Q: What surface of the target does this binder cover?

A: It covers a largely hydrophobic patch of strands, edged by loops bearing charged residues, on the tRNA-binding domain of methionine--tRNA ligase from Methanocorpusculum labreanum. All structures and binding effects here are computed predictions, not measurements.

Q: The target sequence is: DVAKLDLRVGRVVKAERVPKTTKLLRLQVDIGTEVRQIVSGIADVYTPEEMVDKKIIVVVNLKPAKFRGEESNGMLFAAGEEASLLVPLKDVPEGTKVH

The starting 82-residue minibinder is: SNSPYLVFINPFHGISIFKLIFGKEVKDPNKALKIIRKNGKKHLKIFNFYGEQMQDLDPEDPKDEKKIKKIAKKVKKFAKKQ

The predicted pose of the binder on its target:
């Protein structure tokens, strides 16, 4: 059986620009059971400083991928060309499963 | 372009995977999430295929924009087979 998408709330605990890029952030995201790195092309909309402590919706069961030598263990969601992050409406703990 | 679409933000670009998979755009993020969850096994395969195709691309290289458009077409074909 192929597993379903596993969507969790994650909290960004650290964020940095990926060196020698203008578009990539590398995020350390606490998903409740671990902190994992997610690389996302949102640097032209969000600064690293804005990302710290944000709670976001992430896919946690994708195969790892590498981008510019940086491993990414998930994907975040955003809406529209403005990359408006999908976030939980109520404050819930990191690791909370999205139903 | 001015798109009201929900996108999965991968390391390089937002691409409207909803339009590729469902043939329509979904503006409401909560509705989009429900659709993603409804067929999660299928979507996991599609998102993993997309991630495999997007590896080795250089987001700073304009030539990769052309490759990304070709990858979108490949993902659409892959999604129809699932």
């Amino acid at each position: 059986d192929v597993a379903k998408l596993d969507l969790r709330v994650g909290r960004v605990v650290k964020a940095e620009r990926v060196p020698k890029t203008t578009k990539l952030l590398r995020l350390q995201v606490d998903i409740g059971t671990e902190v994992r790195q997610i690389v996302s092309g949102i640097a032209d909309v969000y600064t690293p400083e804005e990302m710290v402590d944000k709670k976001i919706i992430v896919v946690v069961n994708l195969k790892p991928a590498k981008f510019r030598g940086e491993e990414s263990n998930g994907m975040l969601f955003a809406a529209g060309e403005e990359a408006s992050l999908l976030v939980p409406l109520k404050d819930v703990p990191e690791g909370t499963k999205v139903h | 372009s001015n798109s009201p679409y929900l996108v999965f933000i991968n390391p390089f670009h937002g691409i409207s995977i909803f339009k590729l998979i469902f043939g329509k755009e979904v503006k409401d993020p909560n509705k989009a999430l429900k659709i993603i969850r409804k067929n999660g096994k299928k979507h996991l395969k599609i998102f993993n295929f997309y991630g495999e195709q997007m590896q080795d691309l250089d987001p700073e290289d304009p030539k990769d924009e052309k490759k990304i458009k070709k990858i979108a077409k490949k993902v659409k074909k892959f999604a129809k087979k699932q």

Each trial changes the baseline, the best binder so far. How would you characterise Gly40Gln/Gly51Leu?

A: In the binder's second helix, Gly40 grazes target Ala3, Lys4 and Leu5, while Gly51 has no lasting contact. The prediction is favourable, and both changes enter the baseline. Gln40 rests against target Lys4, and Leu51 against target Leu62, Ala65 and Met75. Either may help by filling space or steadying the helix.

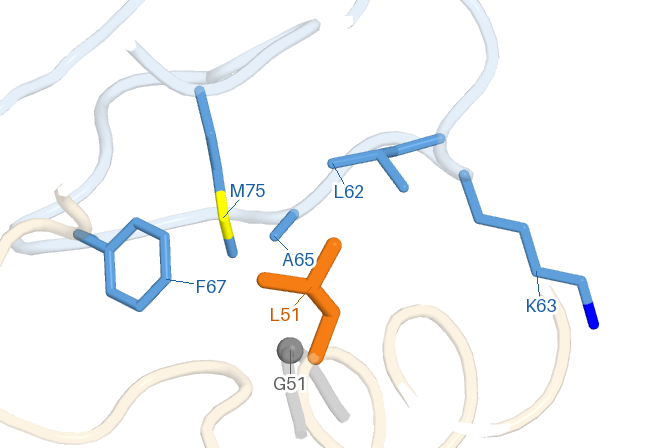
Gly51Leu, old residue in gray and new in orange, with target Leu62, Lys63, Ala65, Phe67 and Met75 in blue. Here and below, any dashes link polar atoms that lie close in one sampled model; the description keeps to bonds found in a majority of the models.

Q: Would Ile17Leu strengthen the grip?

A: Ile17, in the first helix, has no regular target partner. Yes, predicted binding strengthens, and the change is kept. Leu17 reaches target Met75, probably because its different branching fits better.

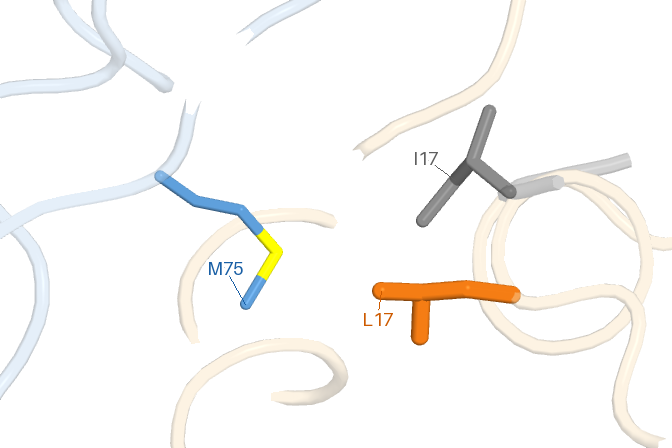
Ile17Leu beside target Met75, with the old binder overlaid on the new pose.

Q: How would you categorise Lys41Glu?

A: Lys41, in the second helix, touches target Val2 and Ala3. The change is predicted to be strongly affinity-reducing and is dropped. Glu41 retains only target Val2, and binder Asn39 loses its hydrogen bond to target Leu5. Negative charge may be unwelcome near target Asp1 and Asp6, though the contacts don't establish that.

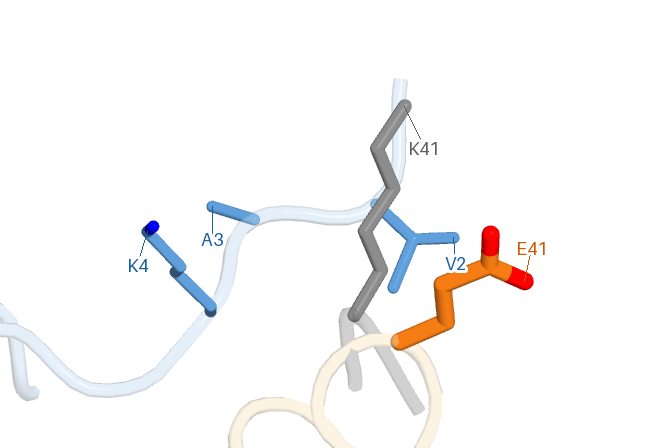
Lys41Glu with target Val2, Ala3 and Lys4.

Q: What does Tyr5Phe do to the interaction?

A: Loop residue Tyr5 shares a backbone hydrogen bond with target Gly80. The modelled interaction holds, and the baseline stays. Phe5 makes the same bond, so the hydroxyl seems dispensable.

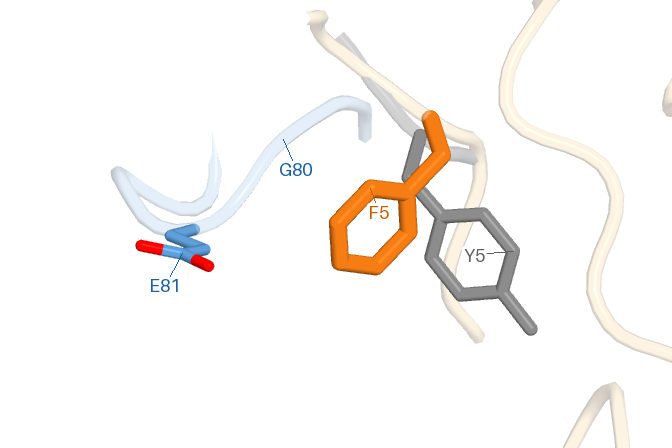
Tyr5Phe with target Gly80 and Glu81.

Q: What is the effect of Gln40Arg/Asp58Thr?

A: Gln40 now just brushes target Lys4, and loop residue Asp58 forms a salt bridge with target Arg68. Predicted binding suffers, so neither is kept. Arg40 hydrogen-bonds to the backbone of target Leu5 and Val98, but Thr58 touches target Arg68 without pairing charges. The lost bridge may outweigh the gains, though neither change is tested alone.

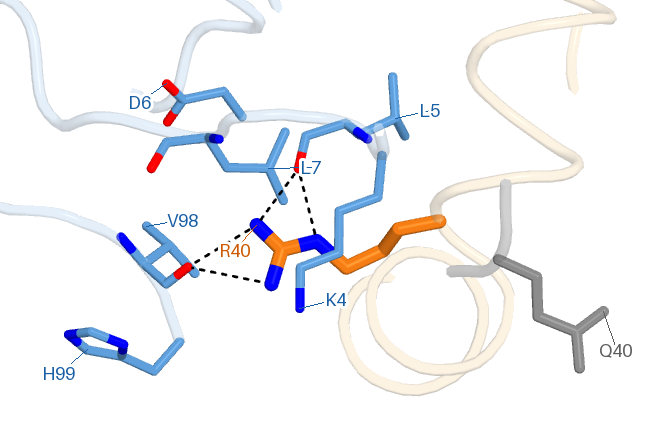
Overlay of Gln40Arg near target Lys4, Leu5, Leu7 and Val98.

Q: Would Val7Asp/Phe47Leu give a firmer hold?

A: Val7, on the binder's strand, lies against target Ala78 and shares a backbone hydrogen bond with it. Phe47, in the second helix, contacts target Leu5, Leu62 and Met75. Yes, computed binding strengthens, and both carry forward. Asp7 keeps the bond, Leu47 keeps target Leu62, and binder Phe8 gains target Leu5 and Leu7. The smaller leucine may make room for Phe8, but the credit belongs to the pair.

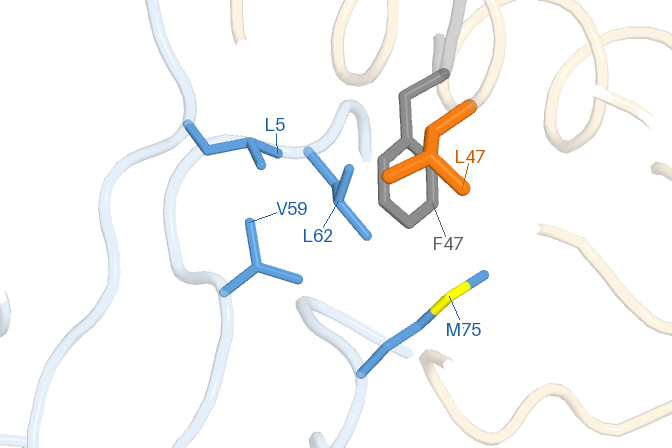
Phe47Leu with target Leu5, Val59, Leu62 and Met75.

Q: Which category fits His43Val?

A: His43, in the second helix, sits against target Leu5. The change is affinity-enhancing in the prediction and joins the baseline. Val43 touches the same leucine, which plausibly prefers a compact, nonpolar neighbour.

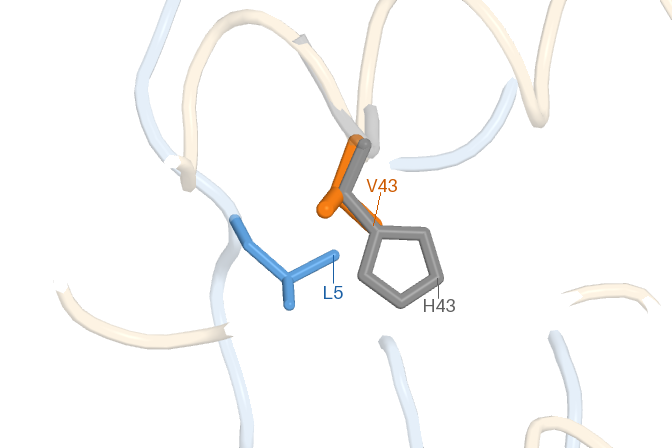
His43Val beside target Leu5.

Q: Say what Val43Phe does to the interaction.

A: Val43's partner is target Leu5. The modelled interaction loosens, so valine stays. Phe43 keeps that contact, but binder Leu33 loses target Phe77. With histidine also trailing valine, a ring may be too bulky here.

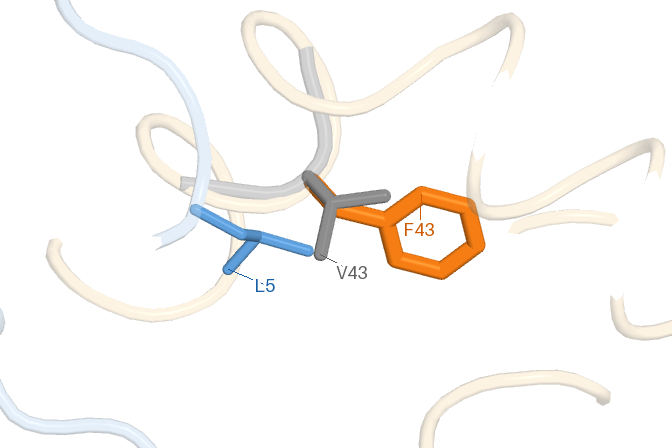
Val43Phe beside target Leu5.

Q: How does Gln40Gly affect binding?

A: In this baseline, Gln40 leans on target Lys4 and Leu5. The computed effect is unfavourable, and glutamine remains. Gly40 only skims those residues. This isolated reversal suggests that glutamine contributes in its own right, through packing or helix stability.

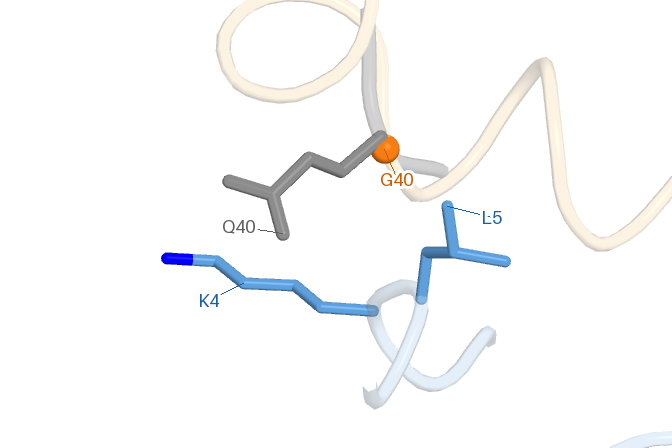
Gln40Gly with target Lys4 and Leu5.

Q: Would Lys45Tyr strengthen binding?

A: Lys45, in the second helix, meets target Val2. No, predicted binding stays roughly level, and the baseline stands. Tyr45 finds no stable partner, so the lysine's contact seems to matter little.

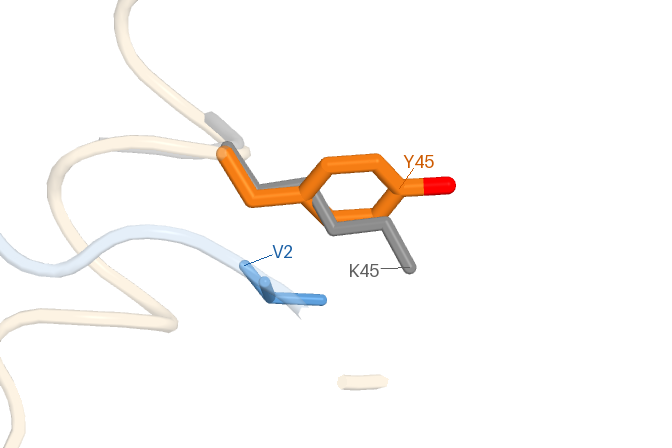
Lys45Tyr with target Val2.

Q: How would you classify Ser3Asn/Pro4His?

A: Neither residue, in the binder's opening loop, consistently reaches the target. The pair is predicted to be affinity-neutral and is left out. Asn3 grazes target Gly80 and Glu81, and His4 the same glycine, probably too lightly to count.

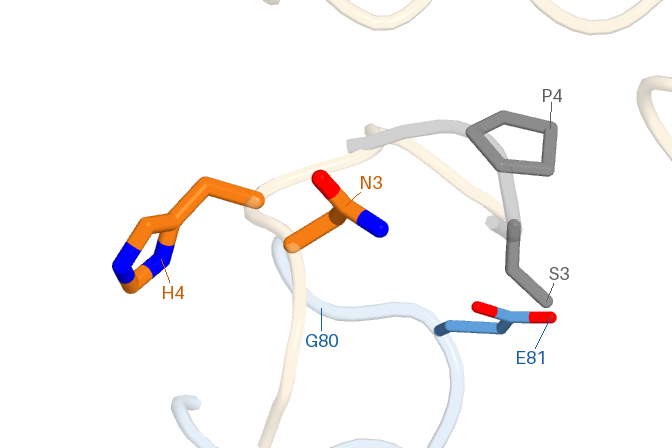
Overlay of Ser3Asn/Pro4His near target Gly80 and Glu81.

Q: What happens to the interaction with Asp7Val/Ile9Phe?

A: Asp7 pairs backbones with target Ala78. Loop residue Ile9 does so with target Leu76 and nestles against target Leu76, Ala78 and Ala83. The modelled interaction loosens greatly, and both are dropped. The backbone bonds survive, Val7 touches target Ala78 and Ala79, and Phe9 reaches target Gly41 and Ile42, but contacts with target Leu24, Lys66 and Met75 are lost elsewhere. The ring may unsettle the fit, although reverting position 7 could also contribute.

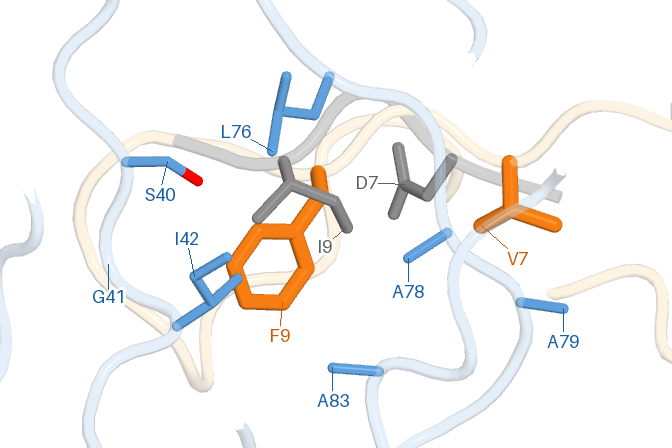
Asp7Val/Ile9Phe with target Gly41, Ile42, Leu76, Ala78, Ala79 and Ala83.

Q: Characterise the effect of Pro4Tyr.

A: Pro4 makes no sustained target contact. The prediction is neutral, leaving the baseline unchanged. Tyr4 reaches target Ala79, but packing at this edge apparently adds little.

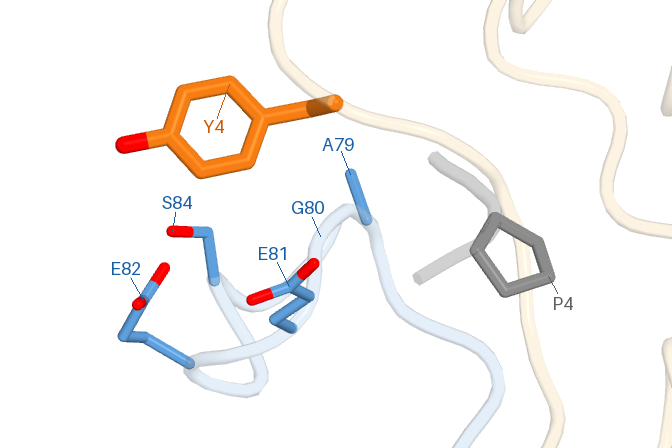
Overlay of Pro4Tyr near target Ala79, Gly80 and Glu81.

Q: Would Ile9Leu/Phe12Met improve the grip?

A: Ile9 engages target Leu76, Ala78 and Ala83, while Phe12, in the same loop, meets target Phe67. No, the predicted grip weakens, and neither is adopted. Leu9 loses the backbone bond and merely brushes target Met75 and Leu76, and Met12 has no lasting contact. Isoleucine's shape, the aromatic pairing or both may be needed.

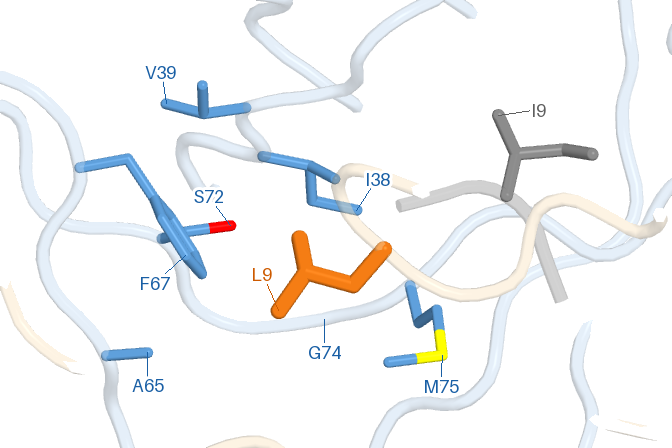
Overlay of Ile9Leu near target Ala65, Phe67 and Met75.

Q: How would you categorise Phe8Val/Glu60Ser?

A: Strand residue Phe8 lies against target Leu5, Val59 and Phe77. Loop residue Glu60 contacts target Thr21, Thr22 and Lys23, hydrogen-bonding to the latter two. The pair is computed to be affinity-reducing and is set aside. Ser60 preserves those bonds, whereas Val8 keeps target Phe77 but trades its other partners for target Met75. Lost hydrophobic packing is a likely cause, though not an isolated one.

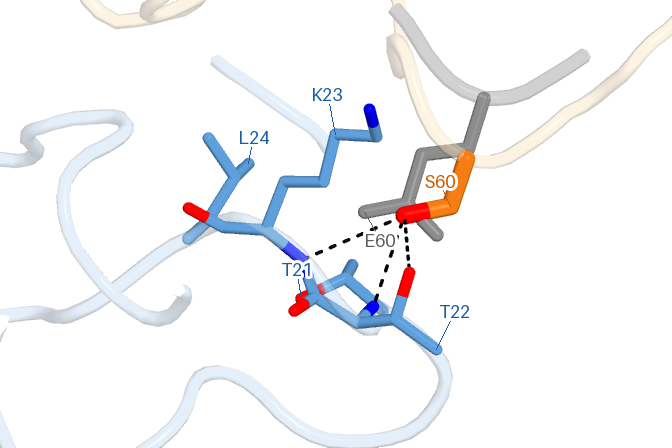
Glu60Ser with target Thr21, Thr22, Lys23 and Leu24.

Q: What does His13Trp do to the interaction?

A: Loop residue His13 rests on target Lys23. Nothing notable is predicted, so histidine stays. Trp13 only skims target Lys23 and Gly41, suggesting that its larger ring finds no pocket.

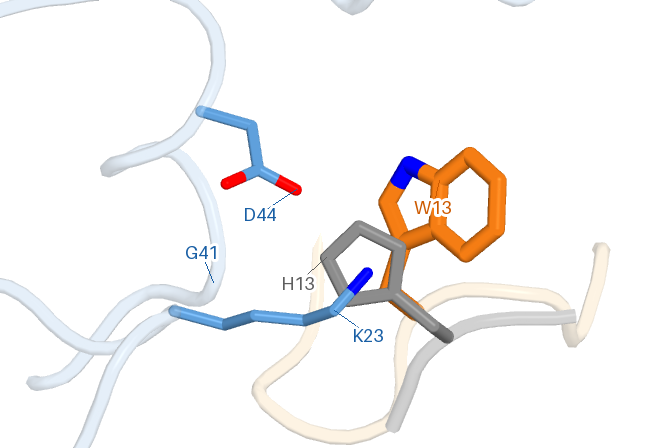
His13Trp with target Lys23, Gly41 and Asp44.

Q: What is the effect of Phe8Tyr?

A: Phe8 sits among target Leu5, Val59 and Phe77. Predicted binding suffers, and the baseline stands. The binder shifts, Tyr8 meets target Phe67 instead, and binder Asp7 loses its backbone bond to target Ala78. The nonpolar site probably accommodates a hydroxyl poorly.

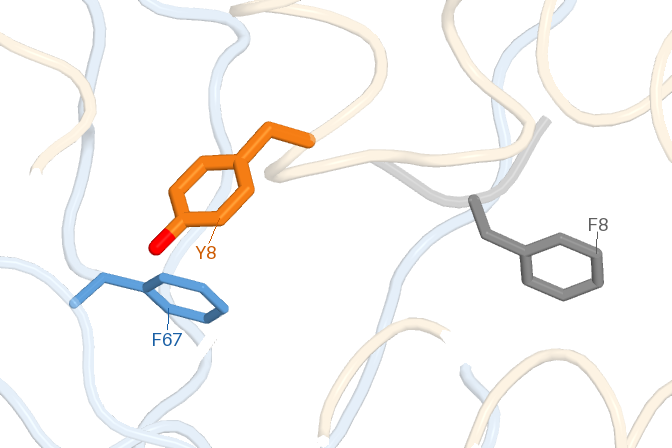
Overlay of Phe8Tyr near target Phe67.

Q: Which design is best overall?

A: The one carrying Val7Asp/Ile17Leu/Gly40Gln/His43Val/Phe47Leu/Gly51Leu. Its interface is confidently modelled, and its predicted binding is far better than the starting design's.

Its sequence is: SNSPYLDFINPFHGISLFKLIFGKEVKDPNKALKIIRKNQKKVLKILNFYLEQMQDLDPEDPKDEKKIKKIAKKVKKFAKKQ

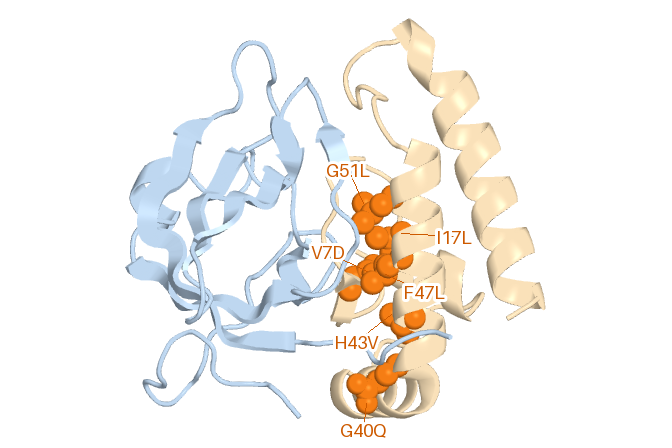
The final complex, with the target pale blue, the binder pale orange and side chains that differ from the start as orange spheres.

Q: What does this target want from a binder?

A: The predictions favour backbone pairing of binder positions 5, 7 and 9 with target Gly80, Ala78 and Leu76, surrounded by well-fitted hydrophobic side chains. These include Phe8 against target Leu5, Val59 and Phe77, Leu17 on target Met75, and compact Val43 on target Leu5, with Gln40 alongside. Paired changes lend less certain support to Asp7, Ile9, Phe12, Leu47, Leu51 and the salt bridge from Asp58 to target Arg68.

They disfavour glutamate at binder position 41, glycine at 40, rings at 43 and tyrosine at 8, and possibly shrinking position 8 or reshaping position 9. The changes tried at 3, 4, 5, 13 and 45 make little predicted difference, and added contacts alone do not ensure better modelled binding.